# Tuning a minibinder against an HU family protein

Our target is an HU family DNA-binding protein from Dolichospermum circinale.

Target sequence: MNPKLIQYIQSSTGFQENTIKLVLESFKNYVHLQLAQKYVLPLKQFGVFSTKYVKPREGRNPRTGEALSIPGRYRPYFRFTGDFTISDEPLEGDSGVLAETSSKEWLVKLGQENKIISQDHLLNYSVSPKTPVWTETSGWVLAGEIEELEHLFP

Starting minibinder: SPLAAALFALLSRDEQLAIMMAVLEELLPEFFGDDDDDEDEEDRRNRRQMERVLRRFDRRLDRALRRQ

Here is the predicted structure of the unmutated complex.
């Protein structure tokens, strides 16, 4: 794990370190699973994970000099999208970019599924004061106990 | 994991980028084989780009952490 990454995200989000590690490991495992099946995994505005076939070829045993056949294989591959750039500008912390235009989204537990629902649509999905909602500070909490959502419930 | 995917979606773009860069860095040895004969010229150019991007991002992390 890159400790600088964990520190940056923790200071920016307030998430616990274990939550950040969960996201990182899950993403890594997801990439491995996709590539093991030879799927192409595009990540918007970033790049594309894929596999590349390496043709069979002839080689030599470096210890004996004996000729060997090296079988064809697939290897992991990645390319940035053509529009991807990395800037020298400082990374944003929790600065106000997210506060300007996006409705806040909430992770809610609806039966056996977890769904991300914008605050404007919570009542459309029948979210009630008893519906569990994820918070950065306390994990799963009932929606009726969240100050920011209290106005949605009588 | 559905929970991890949902949590990822809540992160800012810069935070998502940090996660994606960390995953790319951990997977980097898998992208480059042990044998130079496995890479054509496009692959070598791509590898150099990946290394440059990872170095630039690491410097951005250092700057962000100093401002805390």
């Amino acid at each position: 794990m890159n400790p600088k990454l964990i520190q940056y995200i923790q200071s920016s989000t307030g998430f616990q370190e274990n939550t950040i590690k969960l996201v990182l490991e899950s993403f890594k495992n997801y990439v491995h699973l996709q590539l093991a099946q030879k799927y192409v995994l595009p990540l918007k505005q970033f790049g594309v994970f894929s596999t590349k076939y390496v043709k069979p070829r002839e080689g030599r045993n470096p210890r004996t000099g004996e000729a060997l056949s090296i079988p064809g294989r697939y290897r992991p591959y990645f390319r940035f999208t053509g529009d991807f750039t990395i800037s020298d500008e400082p990374l944003e912390g929790d600065s106000g970019v997210l506060a300007e235009t996006s409705s806040k989204e909430w992770l809610v537990k609806l039966g056996q599924e977890n769904k991300i629902i914008s605050q404007d649509h919570l009542l459309n999905y029948s979210v009630s004061p008893k519906t569990p909602v994820w918070t950065e500070t306390s994990g799963w909490v009932l929606a009726g106990e969240i100050e920011e959502l209290e106005h949605l419930f009588p | 994991s559905p929970l991890a995917a949902a949590l990822f979606a809540l992160l800012s773009r810069d935070e998502q980028l940090a996660i994606m860069m960390a995953v790319l860095e951990e997977l980097l040895p898998e992208f480059f084989g042990d044998d130079d004969d496995d890479e054509d010229e496009e692959d070598r150019r791509n590898r150099r780009q990946m290394e440059r991007v990872l170095r630039r991002f690491d410097r951005r992390l250092d700057r962000a952490l100093r401002r805390q």

Every structure and outcome here is predicted, and none is measured.

## A4F

We begin in the binder's first helix, where A4 only grazes the target's L22, V23 and S26. Modeling suggests that, upon A4F, the binder retains its affinity. The new ring rests against target V23, S26 and F27, but binder F8 loses touch with V23, so perhaps one contact just displaces another. The starting design remains the running best.

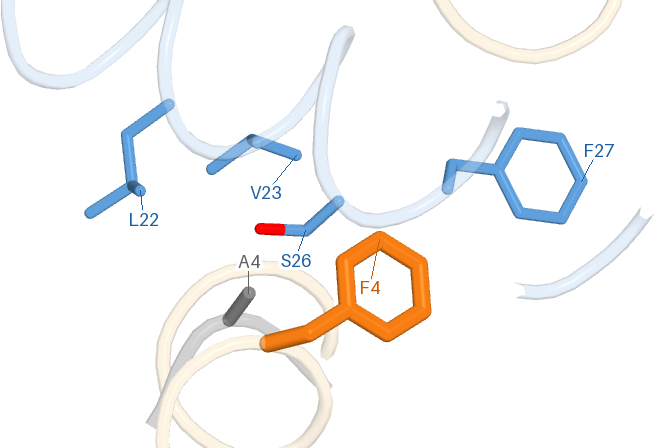
A4F beside target L22, V23, S26 and F27, with the old side chain gray, the new one orange and target residues blue. Here and below, any dashes link polar atoms that lie close in one sampled model; a bond that most other predictions lack is treated as absent in the text.

## L17M+R67E

Binder L17, in the second helix, lies against target F46 and F84. R67, in the third, touches target P90 and hydrogen-bonds to the backbone of L91. With L17M+R67E in place, the binder is predicted to match the running best, and we keep neither replacement. Methionine reaches the same rings, plausibly because it is similarly hydrophobic, while glutamate makes no lasting contact.

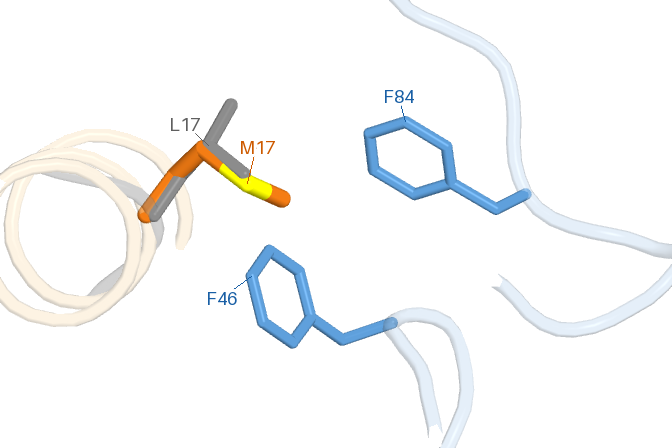
L17M with target F46 and F84.

## D43E

In the third helix, binder D43 forms salt bridges with target K52 and R75 and a hydrogen bond with Y77. Predicted binding after D43E is about the same, so aspartate stays. Glutamate keeps the K52 bridge and leans on Y77 but lets go of R75. Preserving the charge may matter more than the exact partners.

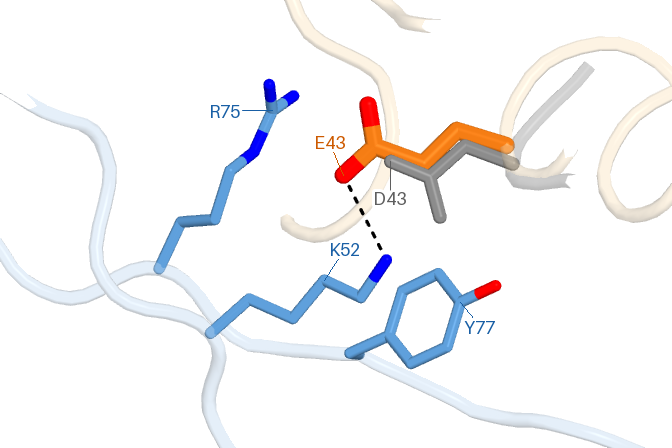
D43E with target K52, R75 and Y77.

## D62G

Farther along that helix, binder D62 pairs with the positive charge of target K4. Here we assess the D62G variant, whose computed binding is on par with that of the running best, and we leave it behind. Glycine hardly reaches K4. The bridge seems dispensable, perhaps because binder D58 also pairs with that lysine.

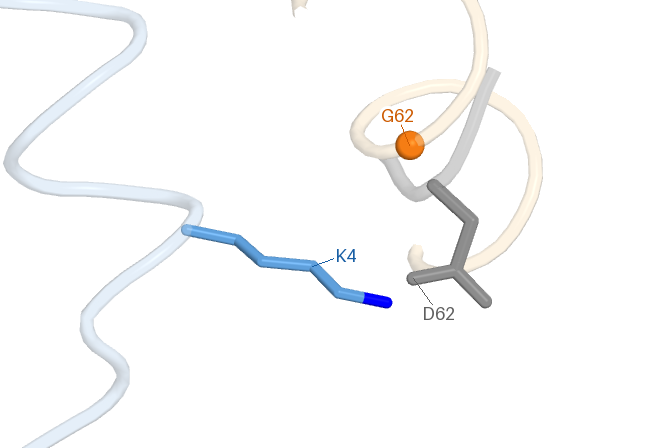
D62G with target K4.

## A6S+D62N

Now we change binder A6, which touches target L107 from the first helix, together with D62, the partner of target K4. In the model, A6S+D62N leaves the binder level with the running best, which stands. Serine still touches L107, and asparagine hydrogen-bonds to K4. Again, a charge at position 62 looks optional.

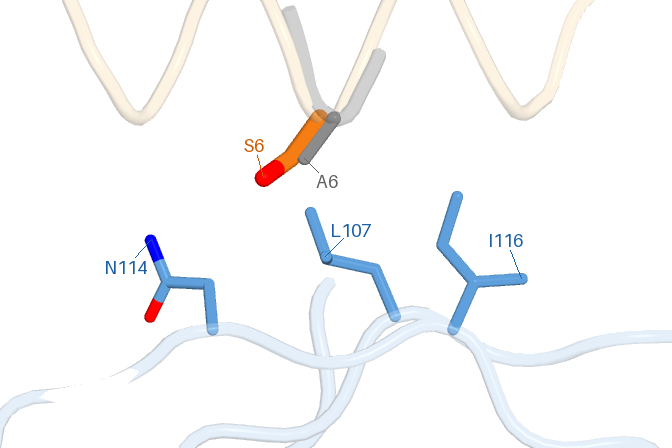
A6S with target L107, N114 and I116.

## P2N+G33P

Neither binder P2, at the start of the first helix, nor G33, in the loop after the second, has a persistent target contact. With P2N+G33P, predicted binding goes up, and this candidate becomes the running best.

The new asparagine stays clear of the target, while the new proline settles against target R75. Binder D36 also gains a bridge to R75, although some hydrophobic contacts elsewhere drop out. Proline restricts a backbone that glycine leaves flexible, so it may steady the loop. But the replacements arrive together, and we cannot credit either alone.

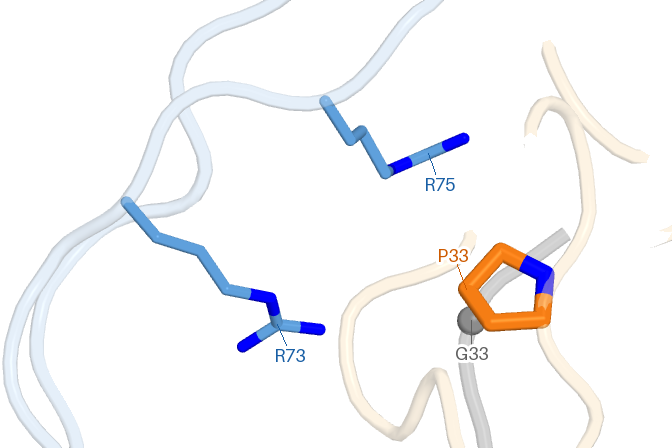
G33P with target R73 and R75.

## R13P

At the start of the second helix, binder R13 hydrogen-bonds to the backbone of target Q45. Upon R13P, the binder is expected to retain its affinity, and we keep arginine. Proline makes no regular target contact, which suggests that the bond contributes little. A helix also accommodates proline most easily in its first turn.

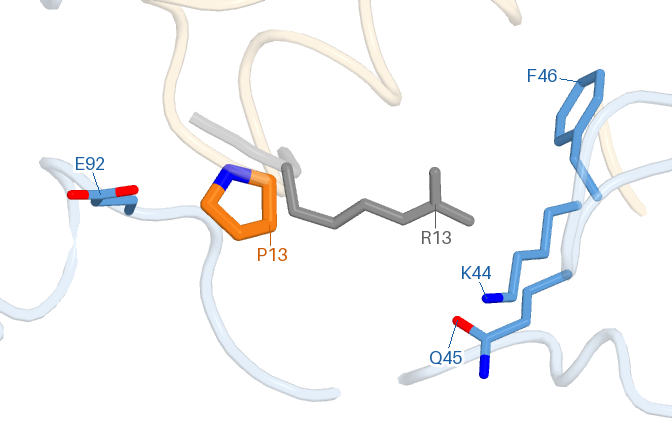
R13P with target K44, Q45, F46 and E92.

## D37Y+A64V

Binder D37, in the acidic loop, forms a salt bridge with target R57, and A64, in the third helix, touches target Y8 and L91. With D37Y+A64V in place, the modeled binder matches the running best, so neither goes forward. Tyrosine only brushes R57, while valine keeps Y8 and trades L91 for P90. Other loop acids may be enough to satisfy R57.

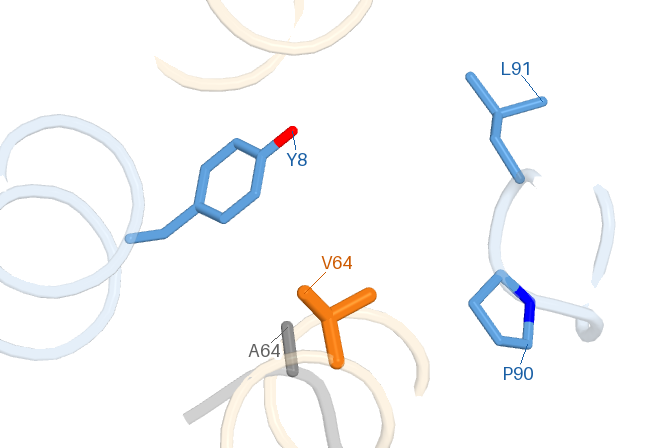
A64V with target Y8, P90 and L91.

## F32V+P33I

In the same loop, binder F32 rests on target Y77 and P33 on target R75. Computed binding after F32V+P33I is essentially unchanged, and the running best holds. Valine loses Y77, but isoleucine keeps the R75 contact. So proline is not the only workable residue at 33, and having a side chain against R75 may count as much as stiffness.

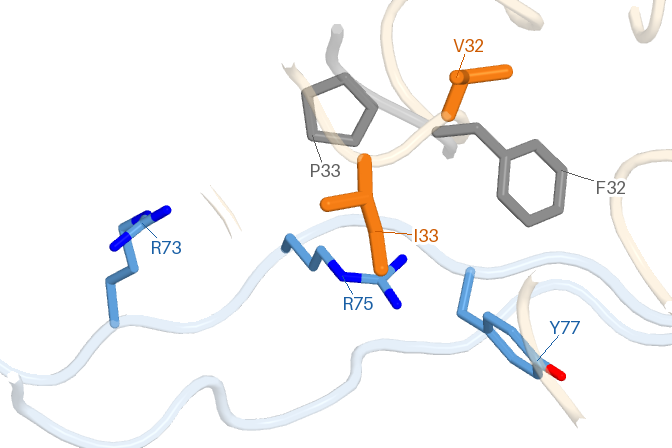
F32V+P33I with target R73, R75 and Y77.

## E30K

Late in the second helix, binder E30 hydrogen-bonds to target H32 and touches P76. For the E30K variant, predicted binding is comparable to that of the running best, so glutamate remains. Lysine gives up the hydrogen bond but still meets P76. Both side chains have a nonpolar stem, which may explain why the charge can be reversed.

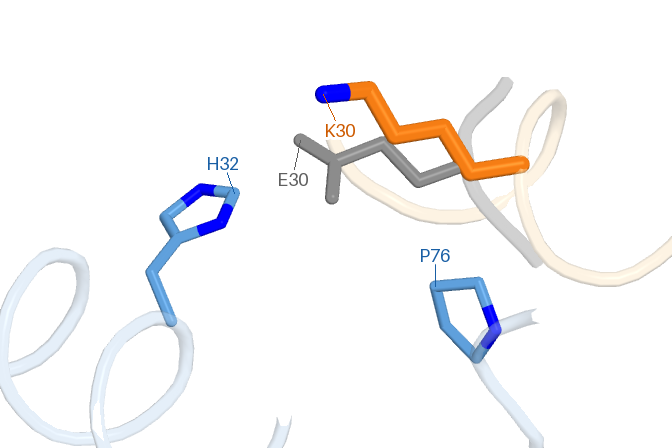
E30K with target H32 and P76.

## D37F

We return to binder D37 and its bridge to target R57, this time with a single replacement. D37F presumably leaves the binder on par with the running best in predicted binding, and we set it aside. Phenylalanine finds no stable partner. Together with the tyrosine candidate, this suggests that the bridge is expendable and that a ring adds little here.

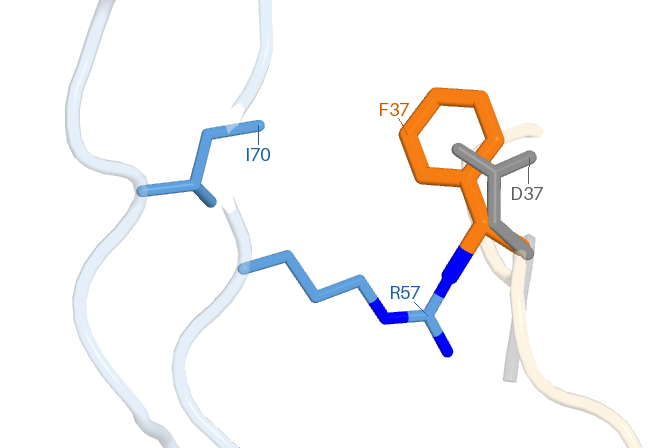
D37F with target R57 and I70.

## D14N

Early in the second helix, binder D14 touches target L91 and hydrogen-bonds to the backbone of E92, close to that residue's negative charge. With D14N, predicted binding stays put, as does the running best. Asparagine keeps L91 and removes the like-charge pairing, but the hydrogen bond goes too. Those effects may cancel.

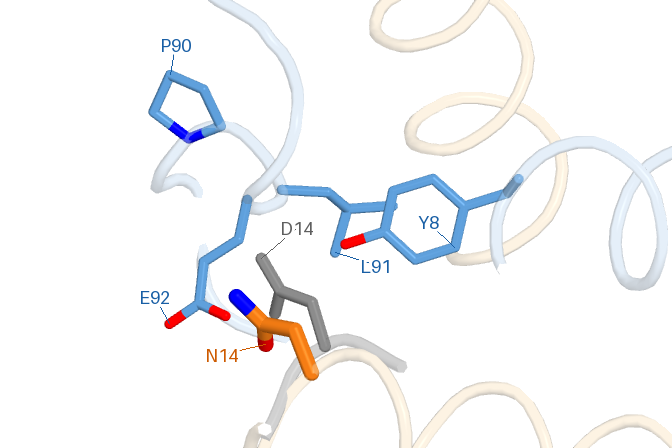
D14N with target Y8, P90, L91 and E92.

## V53M

From the middle of the third helix, binder V53 sits against target F80, F84 and I86. Modeling suggests that affinity holds steady upon V53M, so we keep valine. Methionine meets the same residues. This hydrophobic patch apparently accepts a longer side chain without rewarding it.

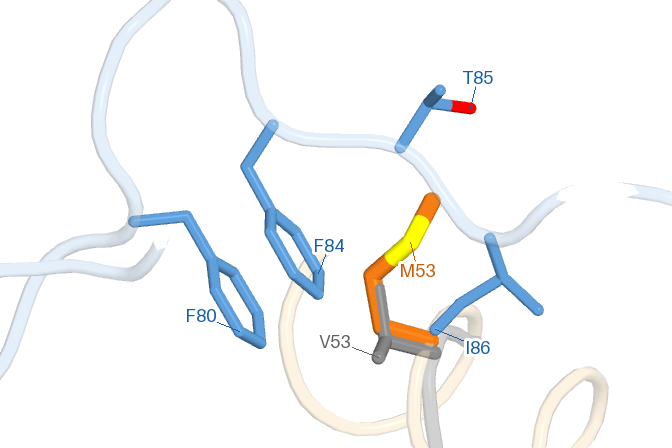
V53M with target F80, F84, T85 and I86.

## D36Q

Back in the loop, binder D36 forms a salt bridge with target R75. With D36Q in place, the binder is predicted to equal the running best, and aspartate stays. Glutamine has no enduring contact. That bridge appeared with P2N+G33P, but it now looks unlikely to explain their gain.

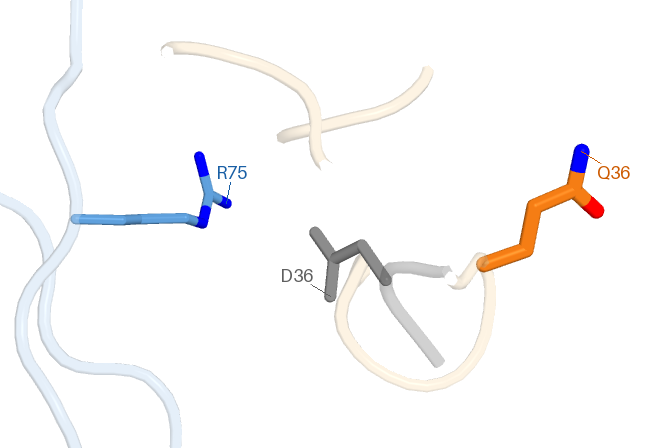
D36Q with target R75.

## D38E

Nearby, binder D38 also forms a salt bridge, with target R57. Modeled binding after D38E is much the same, and we do not adopt it. The longer glutamate bridges both R57 and R73 and touches V54, while binder D36 loses R75. Charged contacts along this loop seem to reshuffle with little net effect.

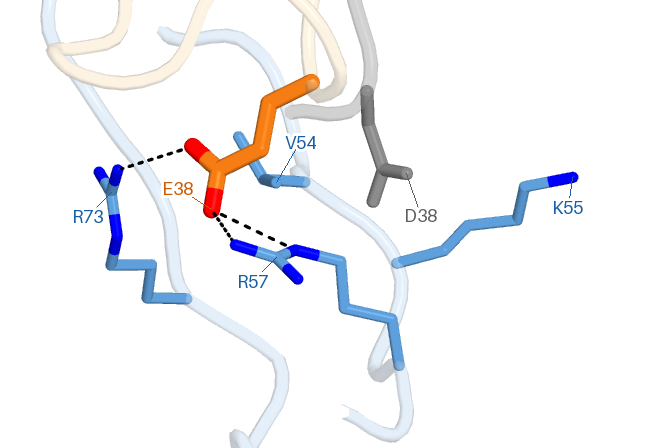
D38E with target V54, K55, R57 and R73.

## A18L

In the second helix, binder A18 faces target Y8 and I9. When we assess the A18L variant, its predicted binding is stronger than that of the running best, and we carry it forward.

Leucine lies against Y8 and no longer touches I9. Farther along the helix, binder V23, E26 and L27 gain contacts with target L24, K28 and V31, respectively, while binder R13 and D14 lose hydrogen bonds to the target's backbone. The larger hydrophobic side chain may cover the tyrosine more fully and seat the helix better, though the contacts alone do not settle it.

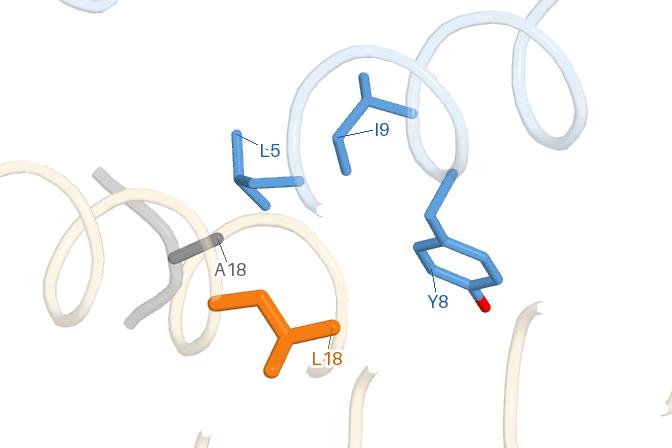
A18L with target L5, Y8 and I9.

## F31L

At the end of the second helix, binder F31 nestles among target F49, P76, Y77 and F78, and its backbone hydrogen-bonds to R75. In predicted binding, F31L puts the binder on par with the running best, so phenylalanine stays. Leucine keeps P76, Y77 and F78 but loses F49 and the hydrogen bond. Binder L27 now reaches F49 and may compensate.

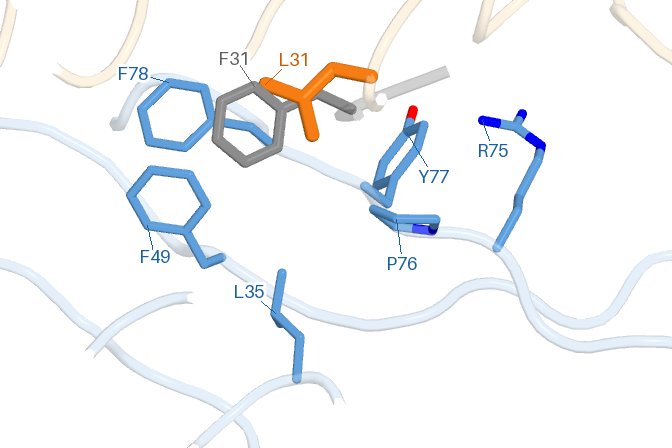
F31L with target L35, F49, R75, P76, Y77 and F78.

## The design we end with

The overall best carries P2N+G33P+A18L. It is predicted to bind far better than the starting design, and its modeled interface is confident.

Final sequence: SNLAAALFALLSRDEQLLIMMAVLEELLPEFFPDDDDDEDEEDRRNRRQMERVLRRFDRRLDRALRRQ

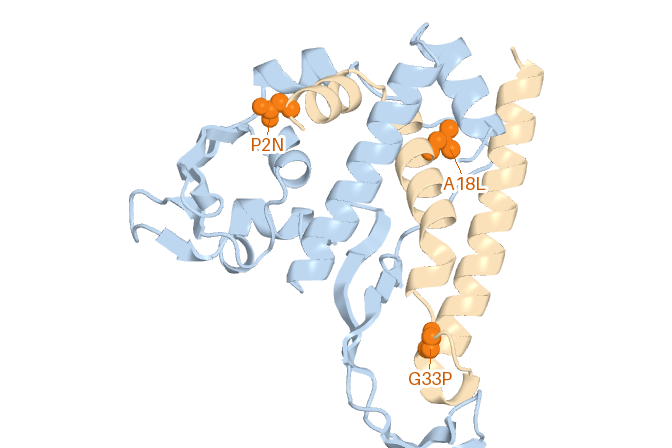
The final complex, with the target pale blue, the binder pale orange and the changed side chains as orange spheres.

## What this target wants

The predictions favor a broad hydrophobic face. Binder L17, I19, M20, M21, V23, L24, L27 and F31 line the second helix, covering a target surface that includes F27, F46, F49, F78, F80 and F84. Binder L7 and F8 meet target V23, while M50, V53 and F57 extend the coverage across target F78, F80, F84 and I86. Most of these positions go untested, so their importance is inferred from the models. Positions 17, 31 and 53 tolerate another hydrophobic side chain.

The favored changes are leucine at binder position 18, against target Y8, and proline at 33, against target R75, the latter supported only alongside P2N.

Around that core, the models place acidic side chains at binder positions 35, 38, 40, 42 and 43, facing target K52, R57, R73, R75 and R79. Keep that overall negative character, but avoid chasing individual salt bridges, since those at 36, 37 and 62 can go with no clear predicted cost. And avoid bulk for its own sake: a ring at 4 or 37, or a longer chain at 53, brings no computed gain.